Interviewer: The target is a CobW/HypB/UreG nucleotide-binding domain-containing protein from Eubacteriales.

Target sequence: MTVYAITFYLSEDSHSCGCDSHDHNHDHEHHHHHRDDYDIIATIKSLGAWANFMPDSYLLKTDVSANEISEKIKAFLQPNDLLFVTKVDKDDVASLTPGVVDWIKA

Starting minibinder sequence: NRRREEEREAEREAQIFIKILRGGYGDSPLVRELAERIRNAPGLTKADFREMDKHLENDPLRRPEENLRRTFEKVEEFIRRKQAQ

Here is the predicted structure of the unmutated complex.
């Protein structure tokens, strides 16, 4: 099992024409077209042992490669989205969040 | 037919959800009990699994048993509420 850190950034929805959302009150923040991240998160969680250690960021213990993880997540991304997947070196990692390093080494 | 496809899709989503539970919380008696509850809960849809999953957490700041307890409570309450409709 290899430990990966995965982080993603979903841009605002590029199909934000907004033509069907005009019947809401004017302070409805959902008009920002927040991206549904379910399929990305479910994909990560389905590949092995997982922890959500920062916003939009996961640790994953899995037997698949970083490229394979990236390809599986890519199916749910739009052109302006960002994705980063890296193997974590268990012997050279640090976090201000208690328990993160312990989770990586366990 | 459409109803059969929806049932197959719900079955696939249930298996994915159970896999997610094991990935987050390990293989323990509580995880097995929750998986059994999922398998035996009639009428859960793809949308139901999406709703349950969006609140699942495995936060390294918490003790592992606390993460599992929180998830168990949330999923049990969701299933109970759904069955009361």
């Amino acid at each position: 099992m290899t430990v990966y850190a995965i982080t993603f950034y979903l841009s605002e929805d590029s199909h934000s024409c907004g033509c069907d959302s005009h019947d809401h009150n004017h302070d409805h923040e959902h008009h920002h077209h927040h991206r549904d991240d379910y399929d990305i998160i479910a994909t990560i969680k389905s590949l092995g042992a997982w922890a959500n250690f920062m916003p939009d960021s996961y640790l994953l213990k899995t037997d698949v490669s970083a490229n394979e993880i990236s390809e599986k997540i890519k199916a749910f991304l739009q052109p302006n989205d960002l994705l980063f997947v890296t193997k974590v070196d268990k012997d050279d990692v640090a976090s201000l969040t208690p328990g993160v390093v312990d989770w990586i080494k366990a | 037919n459409r109803r059969r496809e929806e049932e197959r899709e719900a079955e696939r989503e249930a298996q994915i959800f159970i896999k997610i539970l094991r990935g987050g919380y390990g293989d323990s008696p509580l995880v097995r009990e929750l998986a059994e509850r999922i398998r035996n809960a009639p009428g859960l849809t793809k949308a139901d699994f999406r709703e349950m999953d969006k609140h699942l957490e495995n936060d390294p700041l918490r003790r592992p048993e606390e993460n599992l307890r929180r998830t168990f409570e949330k999923v049990e309450e969701f299933i109970r509420r759904k069955q009361a409709q």

Designer: All structures and binding outcomes here are computed predictions, not measurements.

Interviewer: What does I20->V do in the binder's first helix?

Designer: It is predicted to impair binding, so the starting design remains the baseline. I20 rests against target A42, K45, S46 and W50, and its backbone hydrogen-bonds to that tryptophan. The mutant has no reliable placement. Valine is one carbon smaller and may fill this patch less well.

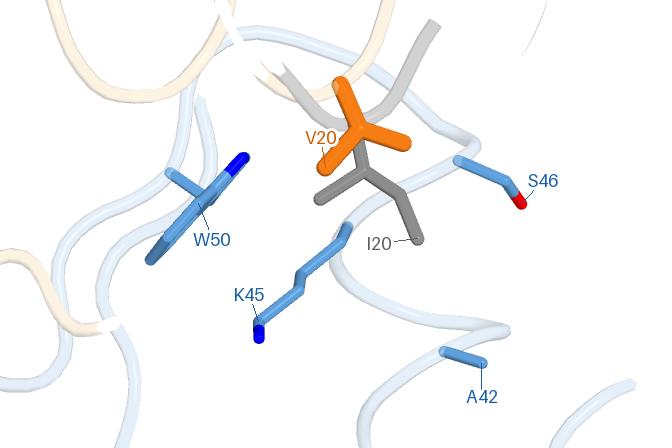
I20->V beside target A42, K45, S46 and W50, with the old side chain gray, the new one orange and target residues blue. Each close-up shows one of several predicted models, with close polar atoms joined by dashes; the discussion ignores those that don't recur across predictions.

Interviewer: How about G23->F, G24->T, R50->F and E57->N together?

Designer: Predicted affinity falls sharply. In the baseline, G23 makes a backbone hydrogen bond with target W50, which G24 and loop residue E57 only graze. R50, in helix 3, forms salt bridges with target D36 and D39, which phenylalanine cannot do. The mutant's pose is uncertain, though, and no single substitution can be blamed.

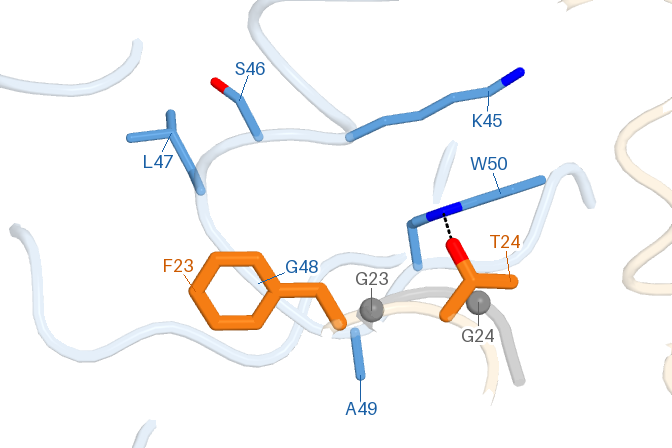
G23->F and G24->T beside target K45 through W50.

Interviewer: And D53->H, in helix 3?

Designer: That mutant is predicted to bind better and becomes the baseline. Aspartate touches target Y38 and forms a salt bridge with target K45. Histidine hydrogen-bonds to that lysine instead, and lies against target Y38, I41, A42 and K45. The ring's broader packing plausibly outweighs the lost charge pair.

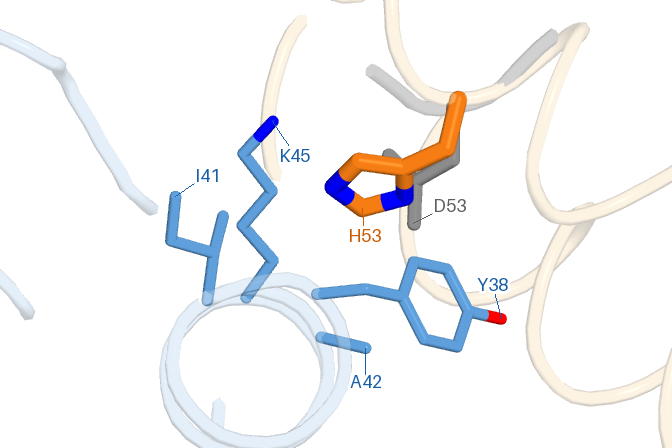
D53->H with target Y38, I41, A42 and K45.

Interviewer: What happens with E57->P, in the following loop?

Designer: Predicted affinity rises, and proline is kept. Glutamate skims target W50 and N52, while proline has no lasting contact. The binder shifts, however: K46 gains a salt bridge to target D39 and N58 a hydrogen bond to target K45. K19 trades its hydrogen bond with target S46 for packing, and H53 loses some packing. Proline may act by restricting the loop's shape.

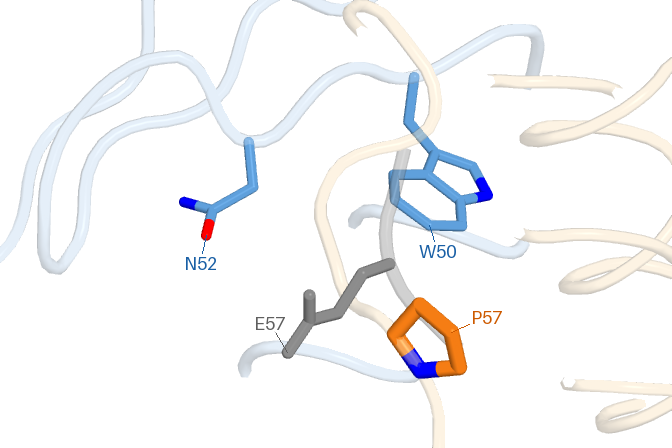
E57->P near target W50 and N52.

Interviewer: What about combining I16->F, F17->I, I20->M and K46->S?

Designer: The combination is far inferior by the score, with no dependable pose. In helix 1, I16 and F17 lightly touch target A42 and Y38 respectively. The mutant reshapes both along with the closely packed I20, and removes the charge that pairs with target D39. Any of these could matter.

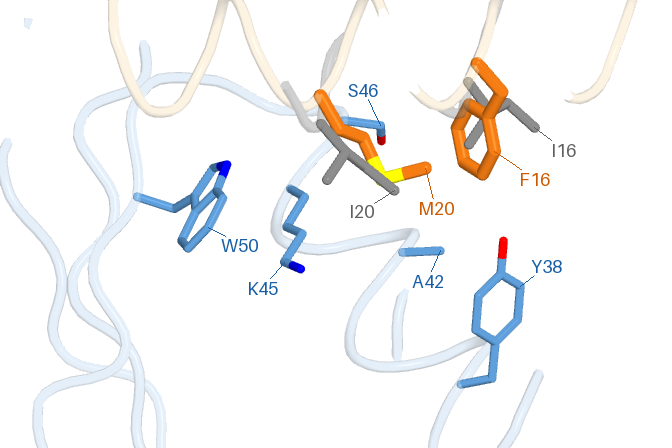
I20->M and I16->F with target Y38, A42, K45, S46 and W50.

Interviewer: How do E13->H and D59->N fare?

Designer: The pair is predicted to improve binding, and both carry forward. Position 13, in helix 1, has no stable target contact either way, and loop position 59 just brushes target N52 before and after. Both substitutions remove negative charge, but the contacts do not explain the gain.

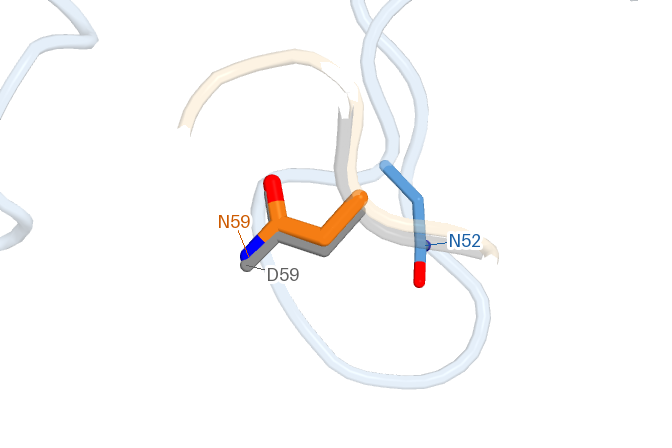
D59->N next to target N52.

Interviewer: What does N58->D do in that loop?

Designer: Predicted binding is about the same, so asparagine stays. It hydrogen-bonds to target K45, N52 and Y58. Aspartate makes a salt bridge with the lysine and keeps the tyrosine bond, but loses the hydrogen bond to target N52. Those changes may cancel.

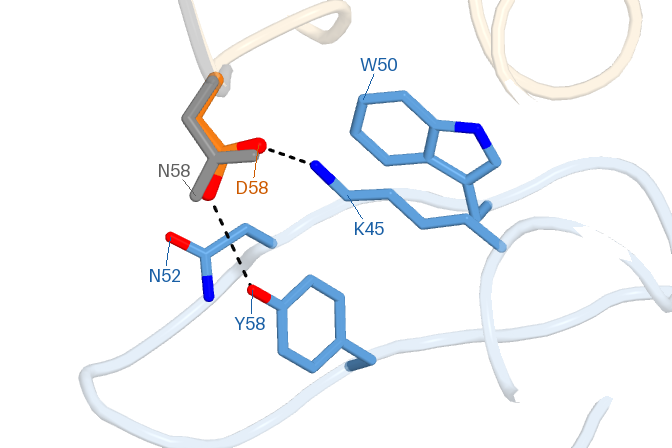
N58->D among target K45, W50, N52 and Y58.

Interviewer: And F49->I, H53->Y, N58->M and L61->Y?

Designer: This mutant is predicted to bind much worse and cannot be placed with confidence. In the baseline, F49 grazes target Y38, H53 and N58 hydrogen-bond to target K45, and loop residue L61 lies against target A51, F53 and W103. Methionine cannot reproduce asparagine's hydrogen bonds, and the tyrosines may crowd the interface, but their effects cannot be separated.

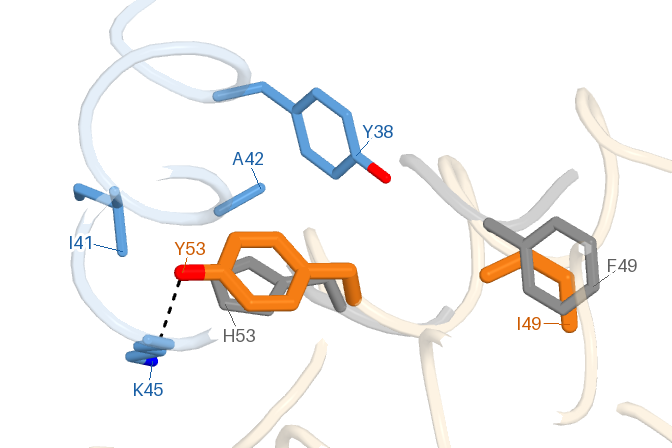
H53->Y and F49->I beside target Y38, I41, A42 and K45.

Interviewer: What comes of G23->R, G24->K, K46->G and F49->G?

Designer: Together they are predicted to be very harmful, and no convincing pose emerges. Long, charged side chains replace the glycines beside target W50, while helix 3 loses side chains that meet target Y38 and D39. Crowding, lost contacts and a helix loosened by glycine are all possible causes.

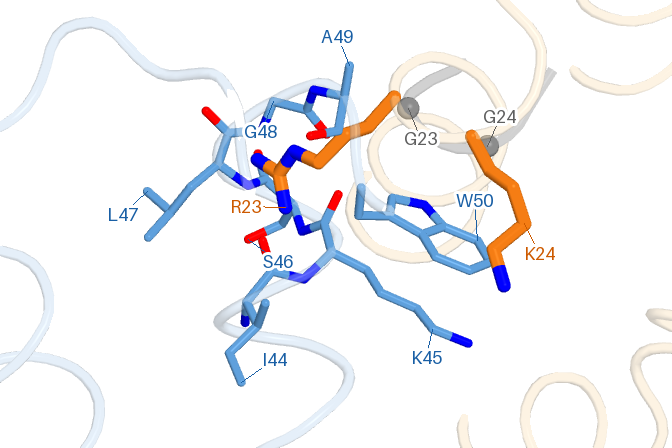
G23->R and G24->K, laid onto the earlier design's pose, beside target I44 through W50.

Interviewer: How about A41->V, in a binder loop?

Designer: It is inferior by the score, so alanine stays. Neither residue touches the target consistently, leaving the decline unexplained by contacts.

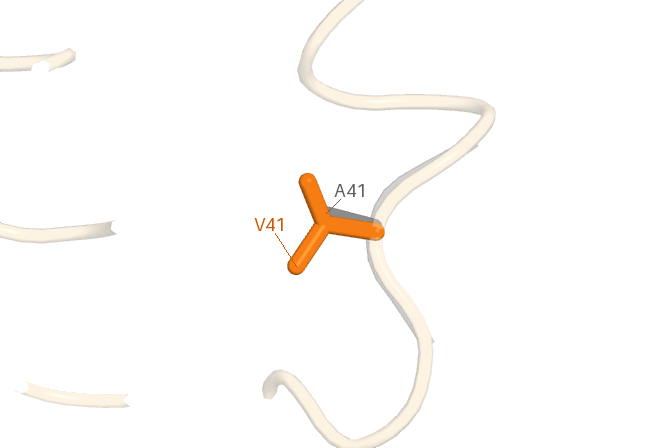
A41->V, with no target residue close enough to draw.

Interviewer: What about A47->E, L56->V, N58->D and F72->Y?

Designer: That set is predicted to be helpful and becomes the baseline. In the loop, V56 meets target W50, where leucine has no steady contact. D58 forms a salt bridge with target K45 and a backbone hydrogen bond with target N52, and H53 regains packing against that lysine. Positions 47 and 72, in helices 3 and 4, stay off the interface. Since N58->D alone changes little, the other substitutions probably contribute, perhaps through valine's hydrophobic contact.

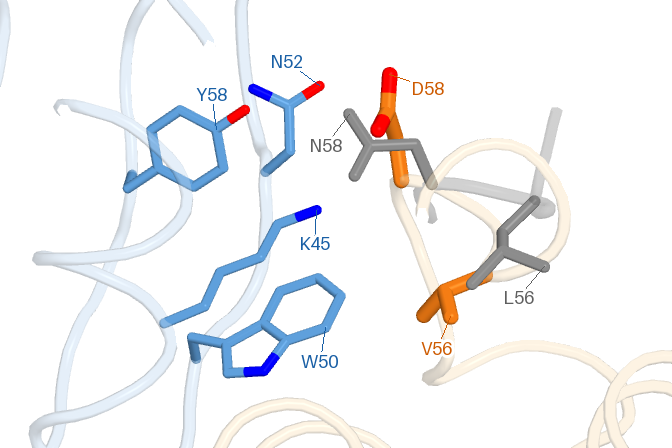
N58->D and L56->V with target K45, W50, N52 and Y58.

Interviewer: What is the effect of I16->A, in helix 1?

Designer: Predicted affinity falls steeply. I16 now sits against target A42, and alanine loses that contact. K46 also lets go of target Y38 and D39, although R50 picks up the aspartate. The larger hydrophobic side chain may help seat the binder on this target helix.

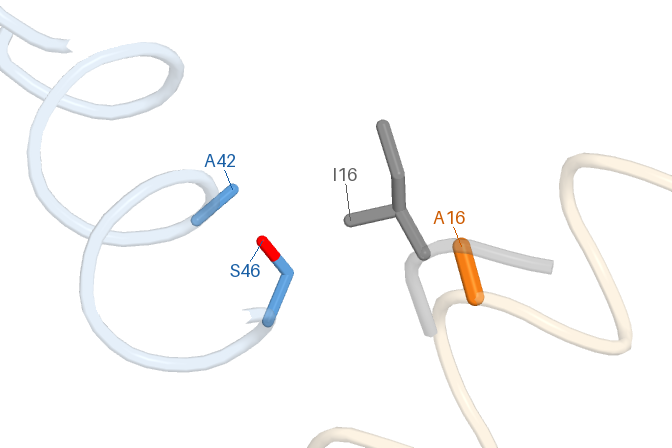
I16->A near target A42 and S46.

Interviewer: And R12->E with N67->A, in helices 1 and 4?

Designer: The pair is predicted to bind worse and is dropped. Neither position holds a target contact before or after. K46 loses its packing against target Y38, which suggests an indirect effect without identifying the cause.

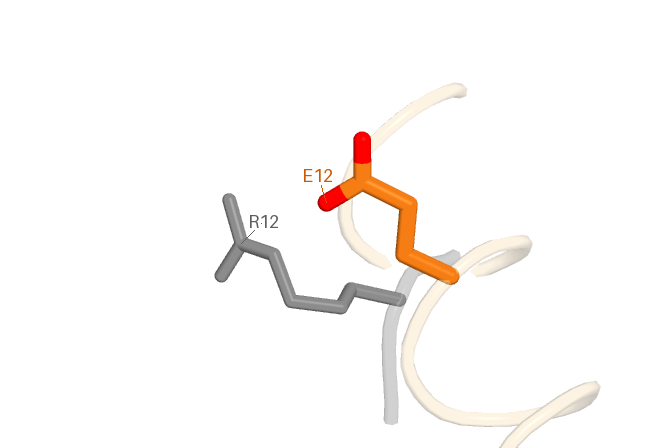
R12->E, with no target residue near enough to show.

Interviewer: How does F78->Y fare, in helix 4?

Designer: It is predicted to be harmless but brings no gain, so phenylalanine stays. Neither ring engages the target, consistent with the added hydroxyl mattering little.

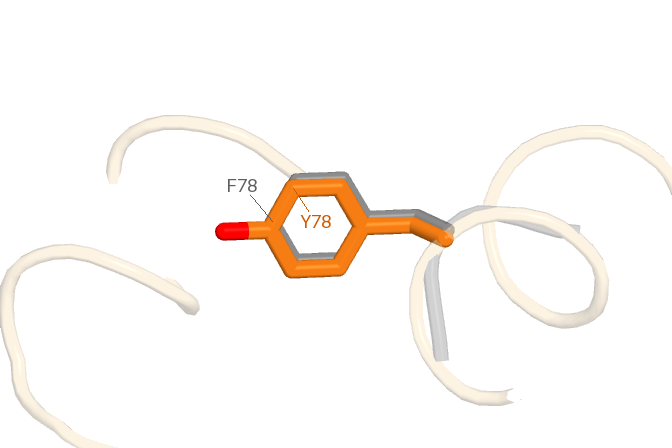
F78->Y, with no target residue within drawing distance.

Interviewer: What about the loop substitution P60->N?

Designer: Predicted affinity is essentially unchanged, and the baseline stands. Proline leans on target W50. Asparagine keeps that contact, hydrogen-bonds to the tryptophan's backbone and reaches target A51. Greater loop flexibility might offset those additions.

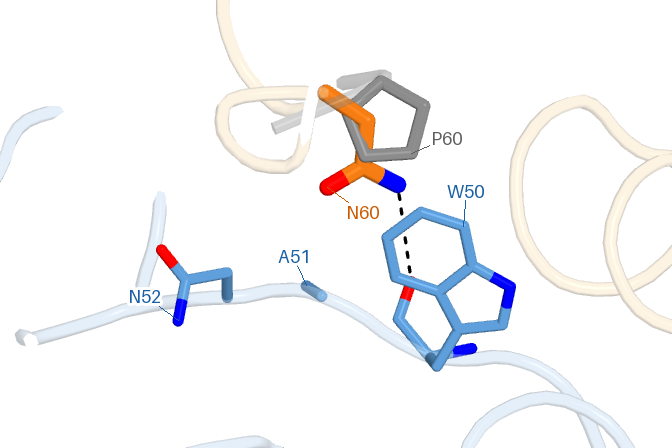
P60->N beside target W50, A51 and N52.

Interviewer: What does I20->Y do?

Designer: It is predicted to impair binding severely, leaving the pose unresolved. Isoleucine fits against target A42, K45 and W50, where tyrosine may be too bulky. With the smaller valine also inferior, this site appears selective for size and shape.

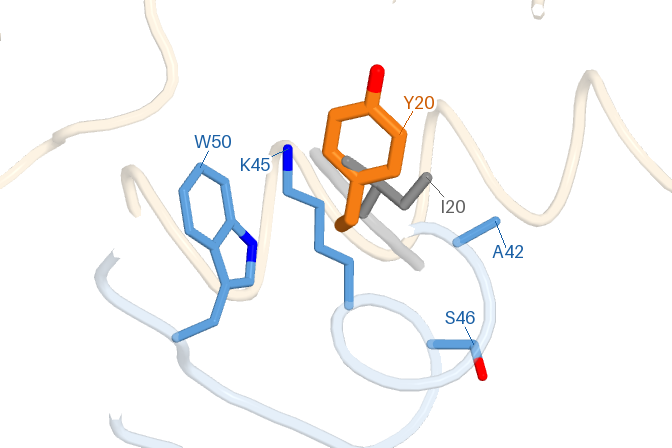
I20->Y with target A42, K45, S46 and W50.

Interviewer: And G23->Y on its own?

Designer: The mutant is predicted to bind worse. Tyrosine spreads over target S46, L47, G48 and A49, but the backbone hydrogen bond to target W50 disappears. Glycine probably lets the two backbones approach closely enough to bond.

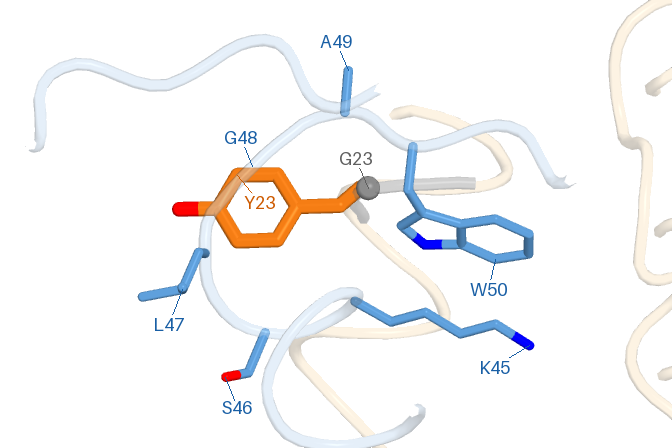
G23->Y alongside target K45 through W50.

Interviewer: What happens with G24->M?

Designer: By the score it is far inferior. Glycine scarcely reaches target W50, whereas methionine settles against it. Meanwhile P60 moves from target W50 to W103, and L61 leaves target A51 and meets target G99. Methionine may be displacing the binder's loop.

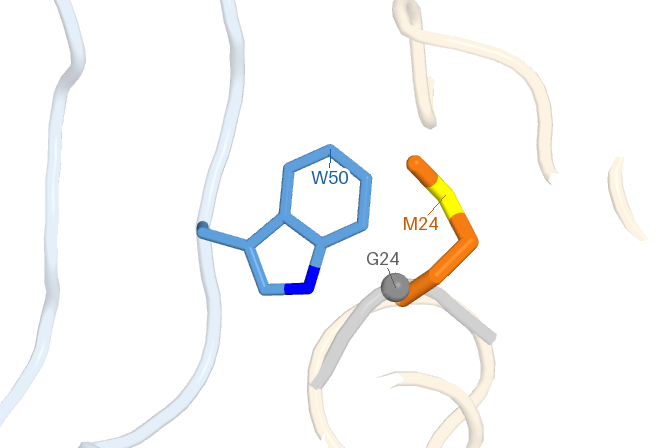
G24->M next to target W50.

Interviewer: Which design is best overall?

Designer: The one carrying E13->H, A47->E, D53->H, L56->V, E57->P, N58->D, D59->N and F72->Y. It is predicted to bind far better than the start, with a confidently modelled interface.

Final sequence: NRRREEEREAERHAQIFIKILRGGYGDSPLVRELAERIRNAPGLTKEDFREMHKHVPDNPLRRPEENLRRTYEKVEEFIRRKQAQ

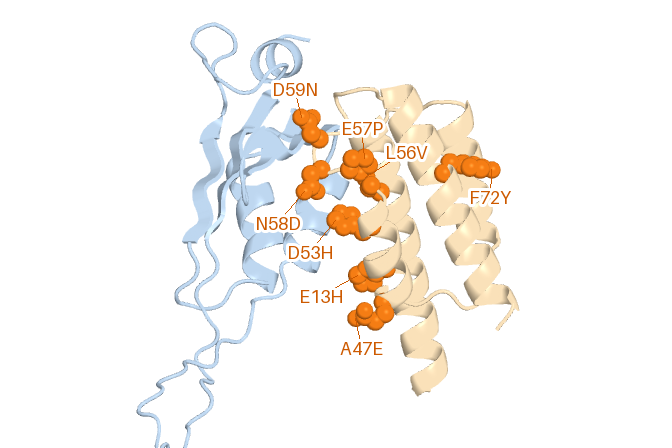
The final complex, with the target pale blue, the binder pale orange and side chains that differ from the start as orange spheres.

Interviewer: So what does this target want from a binder?

Designer: In helix 1, the predictions favor isoleucines at 16 and 20, both against target A42, with I20 also covering target K45 and W50. K19 rests on target S46, and glycines at 23 and 24 leave room beside the tryptophan.

In helix 3, they favor positive side chains at 46 and 50, facing target D39 and D36, and histidine at 53 against target Y38 and K45.

In the loop, they favor proline at 57 and aspartate or asparagine at 58 for target K45 and N52. Nonpolar V56, P60 and L61 cover target W50, A51 and W103, though position 60 also accepts asparagine.

They disfavor shrinking I16, resizing I20 and adding bulk at 23 or 24, even where that bulk creates new contacts.